Side-chain substitutions in a helical minibinder against PraB

A phenylalanine carried on a loop is the most distinctive residue of the site studied here on PraB, an alkane oxidation protein activator from Pseudomonas. Around it lie a second phenylalanine on a short helix and a loop bearing an isoleucine and consecutive prolines. All structures and effects on binding described below came from computational prediction, and none from experiment.

Target sequence: MGSLLRRVASTLLLTSGVGVGSVALAAEFSPAGPFTSAAGTLTIRTPSTFGSPLTCGLTVAGNVSAFTGVHINTFSITGPGFCSLLKTTVLGWRVNAFSPTSALVDDVGFSITIPPATHCGPNQIYASWNYASHQLTVFNQALSGNCTLERMELTLPTLSIAN

Starting binder sequence: NEEEERMKKLRKEFKKIAKKVAKLLEKIAEKNAKKGDKNEALEEDLRHLRVHLKVFRDQFADADDPKEMEQLVSMLRGMLEKVQKLEKAQ

Here is the predicted structure of the unmutated complex.
């Protein structure tokens, strides 16, 4: 084995045997099935906003799969004029619990189609999860295309991270 | 009335900055036109910036919400900064 850490970890698990029998609980969003978010927000800085923050309303909907996590495939971006030009990626986003208080969001991207066009992402971003408010919060995540997702707040009232 | 005074100030500021951007874009275009070796990529960038300025002007003319007006002024300040850097690089 080339990695000393992998060999040592394997050996320790073997030598510790059944006595170290901690149950590693995988963090997962639940319950399975469809969901809709409460009203949320996003703030993004892009080349089309010339680095200024653009704050819009955001609601999402999707489905939770027991094996593949949360799939967000419906997005409603609302707000004053320039927010109507902000679109999400067509692929949708995938949210996977990373711990009881965190998640990774895959395929996050945005576009603004007026020239010169903006194309942010797609990228994986980090989000915090608040179990009491059921809120997923993203803070200051860089996206390709000279974009920054400064803040995103989504409340998913029917979802929890279980382990 | 305080909201009306705020909007009046925002209209003044928007007009001032938009005029500065337009003048700088014209200056850059004139410099590029005088070059023996025209930069065609720059000409296309200038065309896009003029379209973008028109979009900002059109949206600002229709805005009746101070928050939207403030966002548009903020974006226009960012545009001015970018165009100033572009002018310097010429």
């Amino acid at each position: 084995m080339g990695s000393l850490l992998r060999r040592v970890a394997s050996t320790l698990l073997l030598t510790s045997g059944v006595g170290v029998g901690s149950v590693a609980l995988a963090a997962e969003f639940s319950p399975a099935g469809p969901f809709t978010s409460a009203a949320g927000t996003l703030t993004i800085r892009t080349p089309s906003t010339f680095g200024s923050p653009l704050t819009c309303g955001l609601t999402v909907a999707g489905n939770v799969s027991a094996f593949t996590g949360v799939h967000i495939n419906t997005f409603s971006i609302t707000g004053p004029g320039f927010c109507s030009l902000l679109k999400t990626t067509v692929l949708g986003w995938r949210v996977n619990a990373f711990s009881p208080t965190s998640a990774l969001v895959d395929d996050v991207g945005f576009s603004i189609t007026i020239p010169p066009a903006t194309h942010c992402g797609p990228n994986q971003i980090y989000a915090s999860w608040n179990y009491a408010s059921h809120q997923l919060t993203v803070f200051n995540q860089a996206l390709s295309g000279n974009c920054t997702l400064e803040r995103m707040e989504l409340t998913l009232p029917t979802l929890s991270i279980a382990n | 009335n305080e909201e009306e005074e705020r909007m009046k100030k925002l209209r003044k500021e928007f007009k001032k900055i938009a005029k500065k951007v337009a003048k700088l874009l014209e200056k850059i275009a004139e410099k590029n036109a005088k070059k023996g070796d025209k930069n065609e990529a720059l000409e296309e960038d200038l065309r896009h910036l003029r379209v973008h300025l028109k979009v900002f002007r059109d949206q600002f003319a229709d805005a009746d919400d101070p928050k939207e007006m403030e966002q548009l002024v903020s974006m226009l300040r960012g545009m001015l900064e970018k165009v100033q850097k572009l002018e310097k690089a010429q």

The 90-residue binder met the target with its second and third helices. Binder L49, H52, F56, M79 and K82 surrounded the loop phenylalanine, target F50, while binder H48, V51 and V55 lay along target I114, P115 and P116. Binder H52 also formed hydrogen bonds to the backbone of target S48 and P115. Substitutions always refer to the binder, and each mutant was compared with the baseline, the best design up to that point.

1. With S74G+M79Q, predicted affinity decreased. Binder S74, in helix 3, had formed hydrogen bonds to target S52 through its side chain and backbone, and binder M79 had rested against target F50. The mutant could not be placed reliably on the target. It lacked the serine hydroxyl and had a polar amide in place of a hydrophobic side chain, and this comparison could not tell the two changes apart.

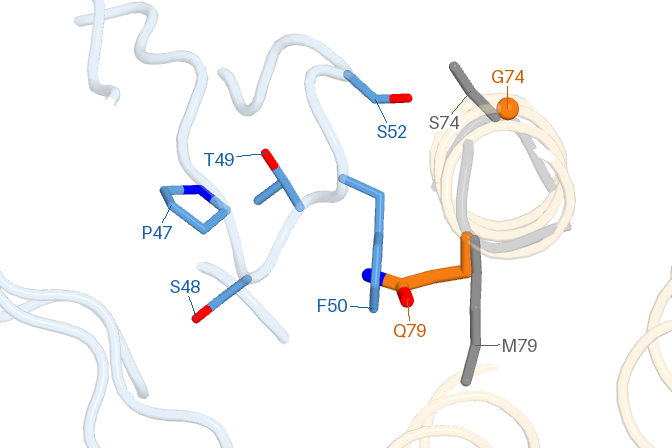
S74G+M79Q laid onto the earlier design's pose near target F50 and S52, with old side chains in gray, new ones in orange and target residues in blue. Throughout, dashed lines are the polar contacts of just the one model drawn; the text goes by what most predictions agree on, which may be fewer bonds.

2. K35R+Q59F had a strongly positive predicted effect. Binder position 35, in a loop, made no lasting target contact as either lysine or arginine. In helix 2, Q59 had reached only target G81, whereas F59 lay against target G81, F82 and L85. Covering this nonpolar patch with an aromatic ring was the likely source of the gain, although the substitutions were not tested separately. Binder M75 lost contact with target L54. The mutant became the baseline.

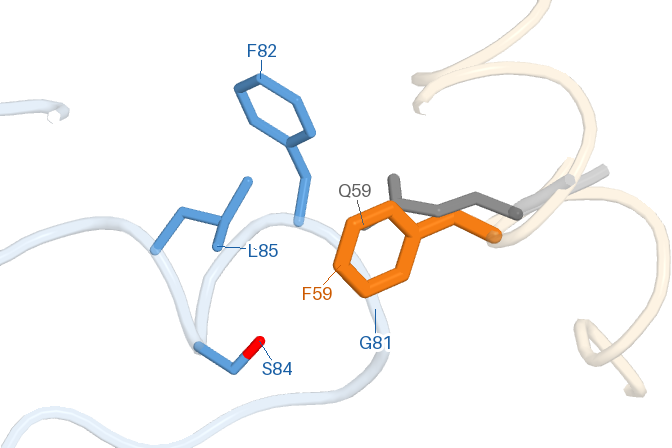
Q59F beside target G81, F82 and L85.

3. E68Q+G78A was expected to hurt binding severely. Binder Q68, in helix 3, still touched target P80 and G81 but lacked the hydrogen bond that E68 had made to the G81 backbone, for which a carboxylate may be the stronger acceptor. Binder A78 pressed against target F50, which glycine had only grazed, and binder M75 regained target L54. The lost bond, crowding of the ring, or both could have outweighed the added contacts.

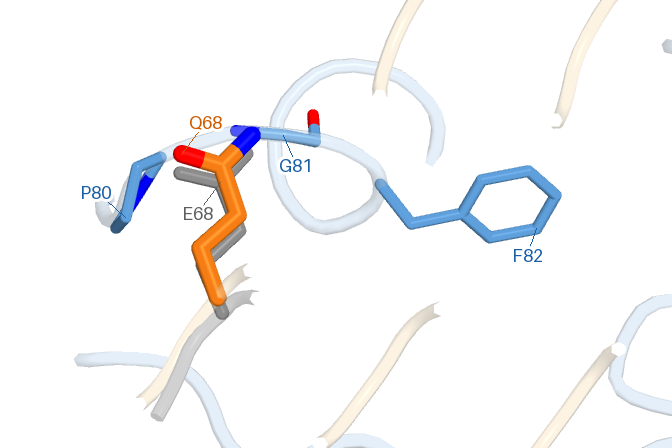
E68Q beside target P80, G81 and F82.

4. Predicted affinity decreased sharply for H48L+F59E. In the baseline, binder H48 had lain against target P115 and P116, and binder F59 against target G81, F82 and L85. No dependable complex was obtained for the mutant. A carboxylate seemed poorly suited to the nonpolar patch, though the leucine may also have contributed.

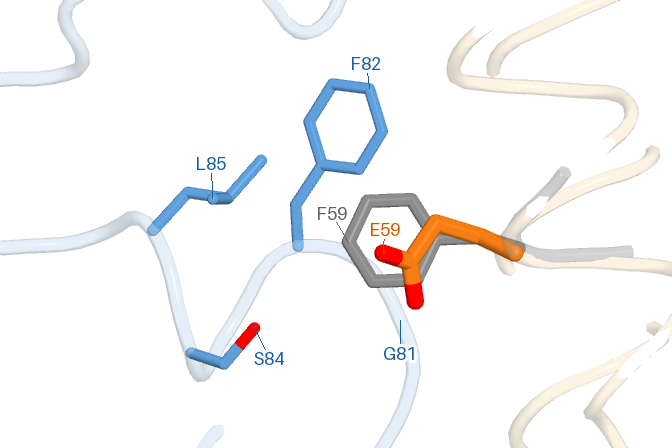
F59E with target G81, F82 and L85.

5. L49Y+K82N left predicted affinity about the same. Binder Y49, in helix 2, met target F50 as leucine had, while the shorter N82, in helix 3, only brushed the ring that lysine had lain against. Binder H48 also lost contact with target P116. These positions appeared to allow some variety, unless opposing effects had cancelled. The baseline was kept.

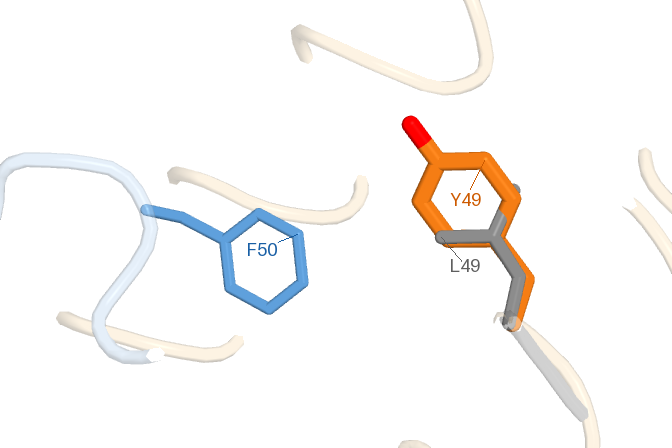
L49Y next to target F50.

6. The predicted effect of V55D+F59K was strongly negative. Binder V55, in helix 2, had contacted target I114, and binder F59 had covered target F82 and L85. The mutant's position on the target was uncertain. Both substitutions put a charge where a hydrophobic group had been, and either could have made it costly to exclude water from the interface.

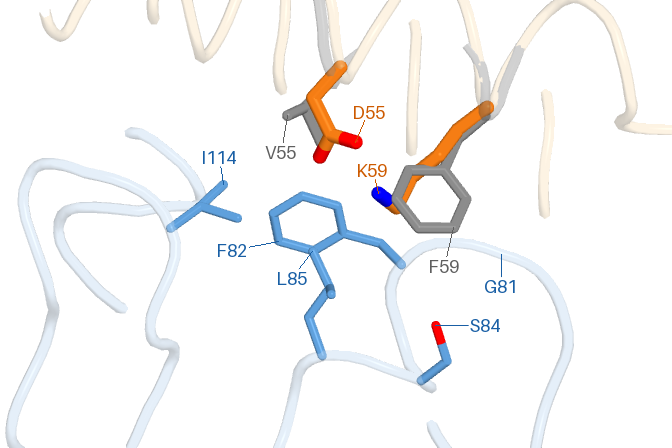
V55D+F59K laid onto the earlier design's pose, with target F82, L85 and I114.

7. L49Y+M79Y was expected to hurt considerably. The binder's leucine and methionine had both touched target F50, and the mutant yielded no trustworthy binding geometry. Because L49Y had been tolerated in mutant 5, suspicion fell on M79Y, whose rigid ring might not fit where a flexible methionine did. The two tyrosines could also have been too bulky only in combination.

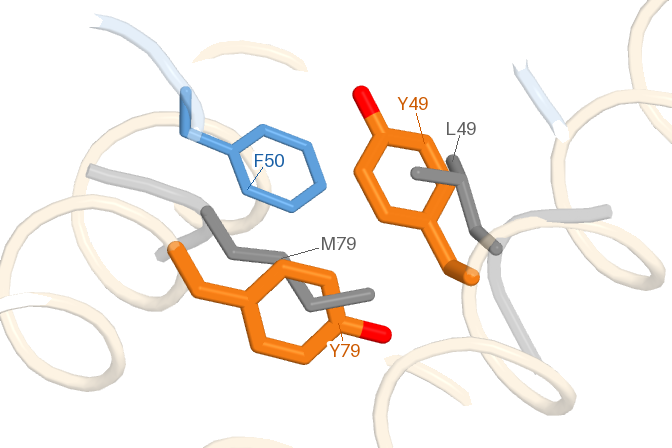
L49Y+M79Y around target F50.

8. G78T alone caused a large decrease in predicted affinity. Binder G78, in helix 3, had made only glancing contact with target F50, and with threonine there the complex could not be modelled with confidence. The glycine probably left room for the target's ring, and a β-branched residue is also less favorable in a helix. Crowding would fit the alanine of mutant 3 as well.

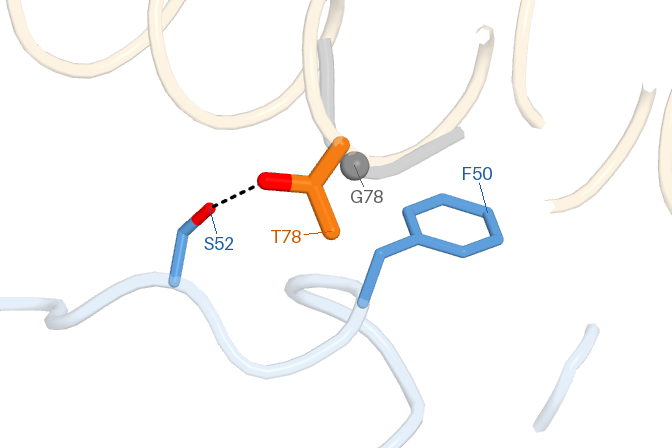
G78T near target F50 and S52.

9. For L49A+F59D, the predicted effect was markedly negative. Alanine removed most of the binder side chain that had touched target F50, and aspartate replaced the ring that had covered target G81, F82 and L85. No reliable placement emerged. Every charged residue tried at binder position 59 had now accompanied a large predicted loss, though always alongside another substitution.

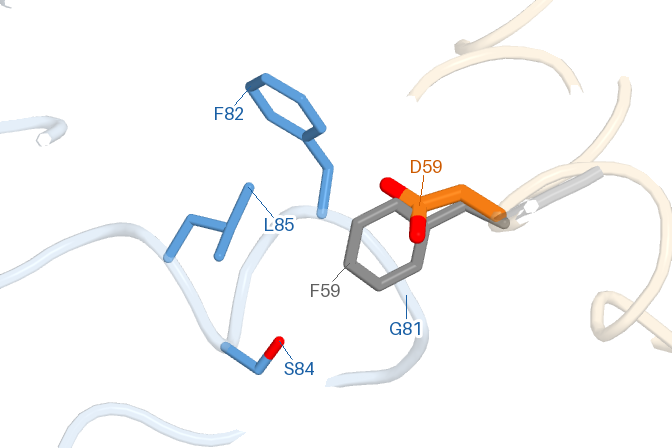
F59D laid onto the earlier design's pose, facing target G81, F82 and L85.

10. H52D was expected to hurt greatly. Binder H52, in helix 2, had sat among target S48, F50 and I114 while hydrogen bonding to the backbone of target S48 and P115. The mutant had no well-defined bound position. Histidine can donate hydrogen bonds to backbone carbonyls and offer a flat face to nonpolar neighbors, whereas a short, charged aspartate does neither, which probably explained the loss.

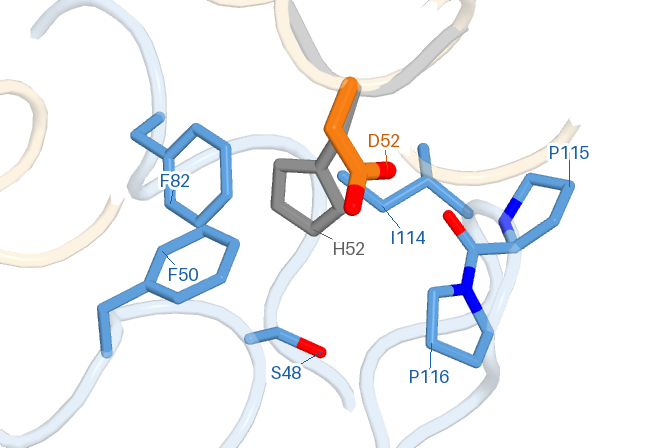
H52D laid onto the earlier design's pose among target S48, F50, I114 and P115.

11. K67F increased predicted affinity. Binder K67, in helix 3, had made no persistent target contact, but phenylalanine reached target T55, on a strand, and binder Q71 gained contact with the adjacent target L54. The ring appeared to extend the interface over a surface that the flexible, charged lysine had left unused. This mutant became the baseline.

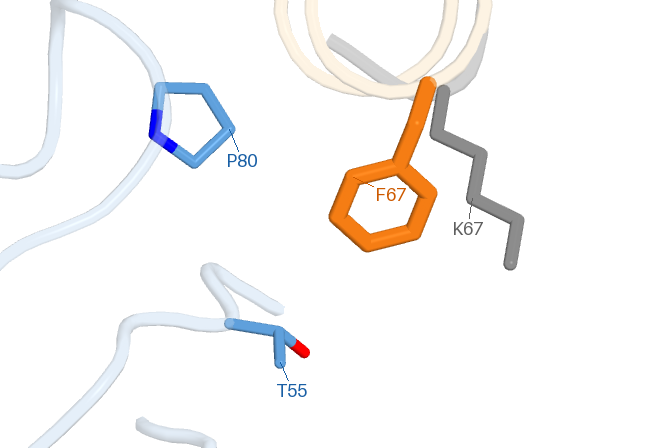
K67F with target T55 and P80.

12. With V55H, predicted affinity decreased steeply. In this baseline, binder V55 had touched target F82 and I114, and histidine retained only I114. Binder V51 lost target P115, binder Q71 lost target L54, and binder E68 lost its hydrogen bond to the target G81 backbone. New contacts from binder H52 to target P116 and from binder M75 to target L54 evidently did not compensate. The larger, more polar residue seemed to disturb the fit of both helices.

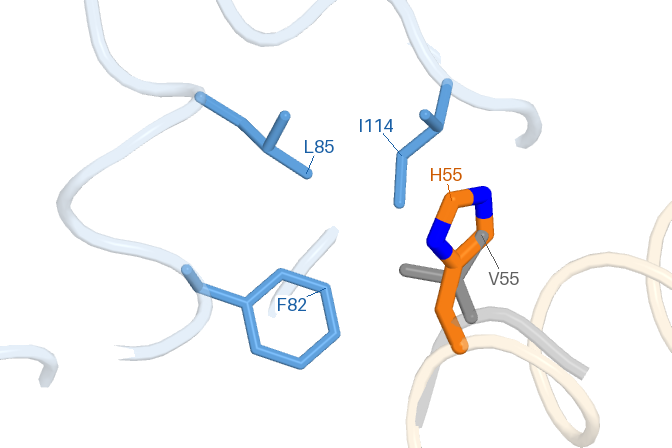
V55H among target F82, L85 and I114.

13. E5A+S74G was expected to help. Binder position 5, in helix 1, had no regular target contact before or after, and binder G74 gave up the serine's hydrogen bonds to target S52, barely meeting that residue. The contacts therefore did not explain the gain. The result did suggest that those bonds were dispensable and that M79Q had been the more harmful part of mutant 1, although the baselines differed. Both substitutions were carried forward.

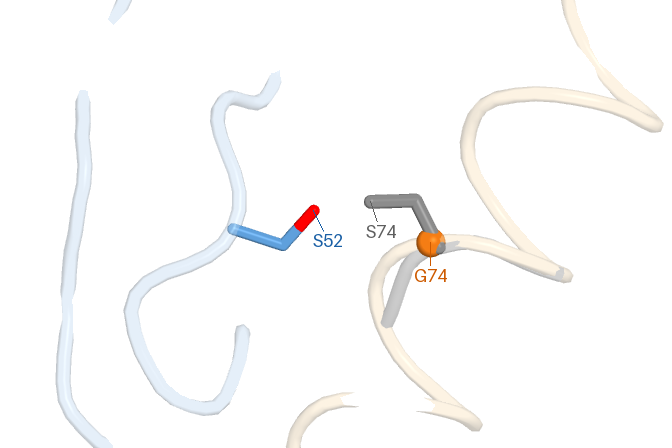
S74G opposite target S52.

14. H48E made no appreciable difference to predicted affinity. Binder E48, in helix 2, kept the histidine's contact with target P115 but not with P116, which binder H52 touched instead. A charge was presumably tolerable here because it could remain in water at the edge of the interface. The baseline stood.

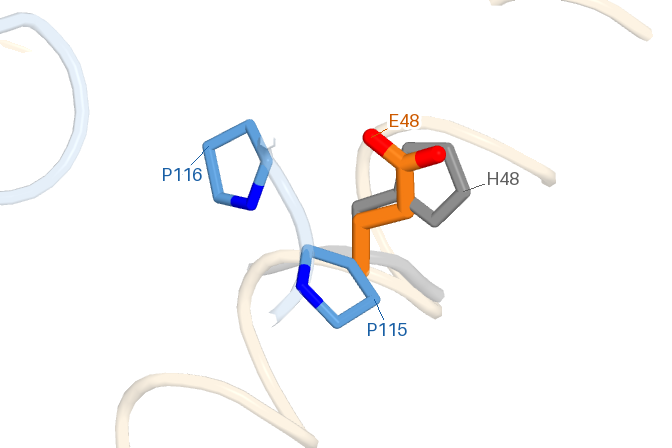
H48E alongside target P115 and P116.

15. The predicted effect of H48E+P66A was neutral. Binder E48 again touched target P115 alone, while binder H52 gained nonpolar contact with target P115 and P116. Neither proline nor alanine at binder position 66, in helix 3, steadily engaged the target. Given mutant 14, P66A appeared to add nothing, and neither substitution was retained.

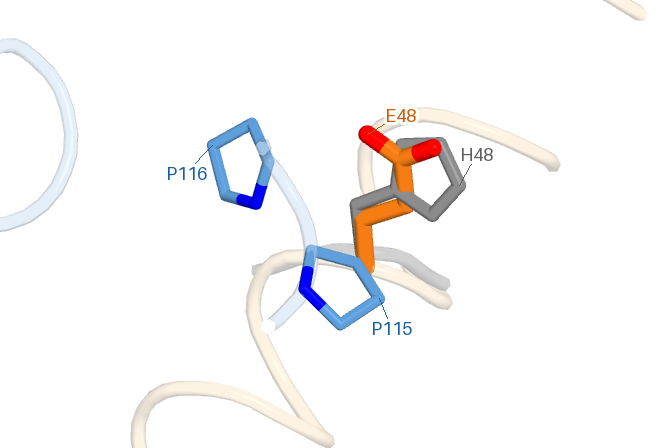
H48E near target P115 and P116.

16. K82Y was expected neither to help nor to hurt. Binder Y82 lay against target F50, as lysine had. Binder V55 gained contact with target F82, and the backbone of binder M75 formed a hydrogen bond to target S52, but these additions brought no predicted benefit. Together with mutant 5, this suggested that binder position 82 was permissive. Lysine stayed in the baseline.

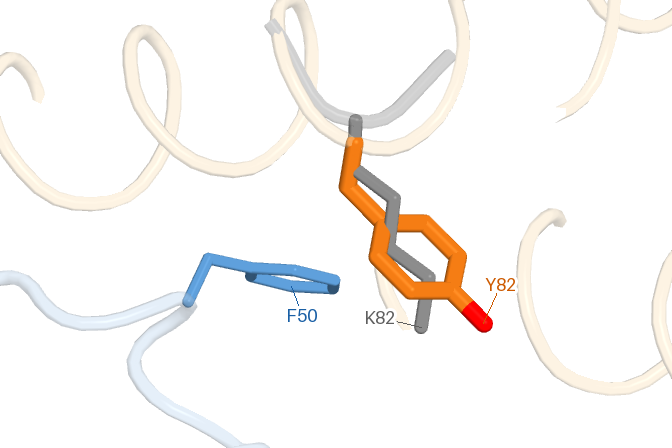
K82Y against target F50.

17. Predicted affinity was essentially unchanged by M7K. Binder position 7, in helix 1, made no sustained target contact as methionine or lysine, consistent with its having little part in recognition. The substitution was not adopted.

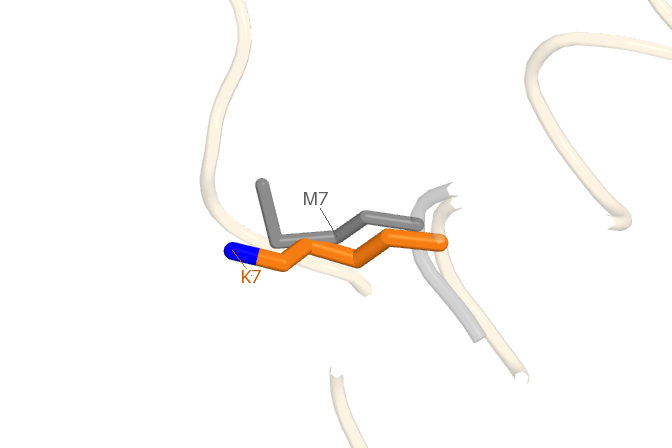
M7K, with no target residue close enough to be drawn.

18. V51M+F56A had a negative predicted effect. In helix 2, binder M51 preserved the valine's contact with target P115. Binder F56, however, had bridged target F50 and F82, and alanine only skimmed F82. Binder H52 gained target F82 and P116, while binder M75 lost target S52. Removal of the bridging ring was the likelier cause, although V51M was not examined alone.

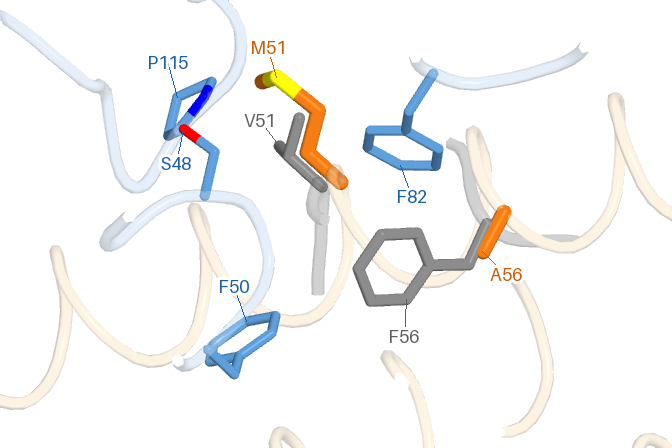
V51M+F56A with target F50, F82 and P115.

The best design overall was mutant 13, which carried E5A+K35R+Q59F+K67F+S74G. Its predicted affinity was far greater than that of the starting binder, and its interface was modelled with confidence.

Final binder sequence: NEEEARMKKLRKEFKKIAKKVAKLLEKIAEKNAKRGDKNEALEEDLRHLRVHLKVFRDFFADADDPFEMEQLVGMLRGMLEKVQKLEKAQ

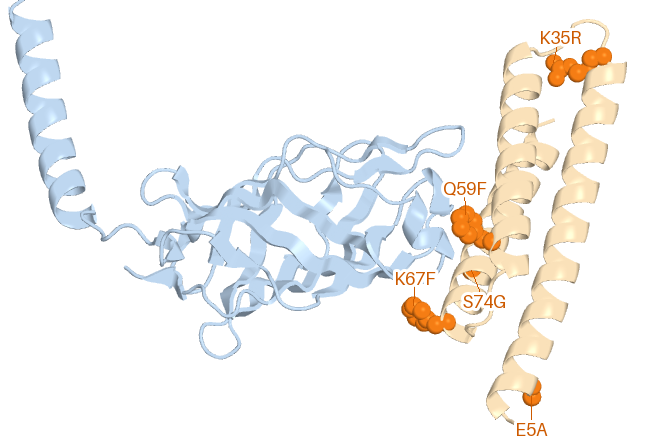
The final complex, with the target in pale blue, the binder in pale orange and side chains that differ from the start as orange spheres.

Taken together, the predictions favored a close-fitting, largely nonpolar binder surface around target F50 and F82. At its center, they favored histidine at binder position 52, hydrogen bonded to the target backbone, and a compact valine at 55 against target I114. They also favored phenylalanines at binder positions 56, between target F50 and F82; 59, over target G81, F82 and L85; and 67, against target T55. Helix 3 fared best with glycine at 78 and methionine at 79 beside target F50, and with glutamate at 68 bonded to the target G81 backbone. The evidence for binder positions 56, 59, 68 and 79 came only from paired substitutions.

Binder positions 48, 49 and 82 tolerated some variation, and the serine hydrogen bonds at 74 were not required. The predictions argued against aspartate at binder position 52, charge or polar bulk at 55, charge at 59, truncation at 56, and added bulk at 78 or 79, where target F50 appeared to need its space.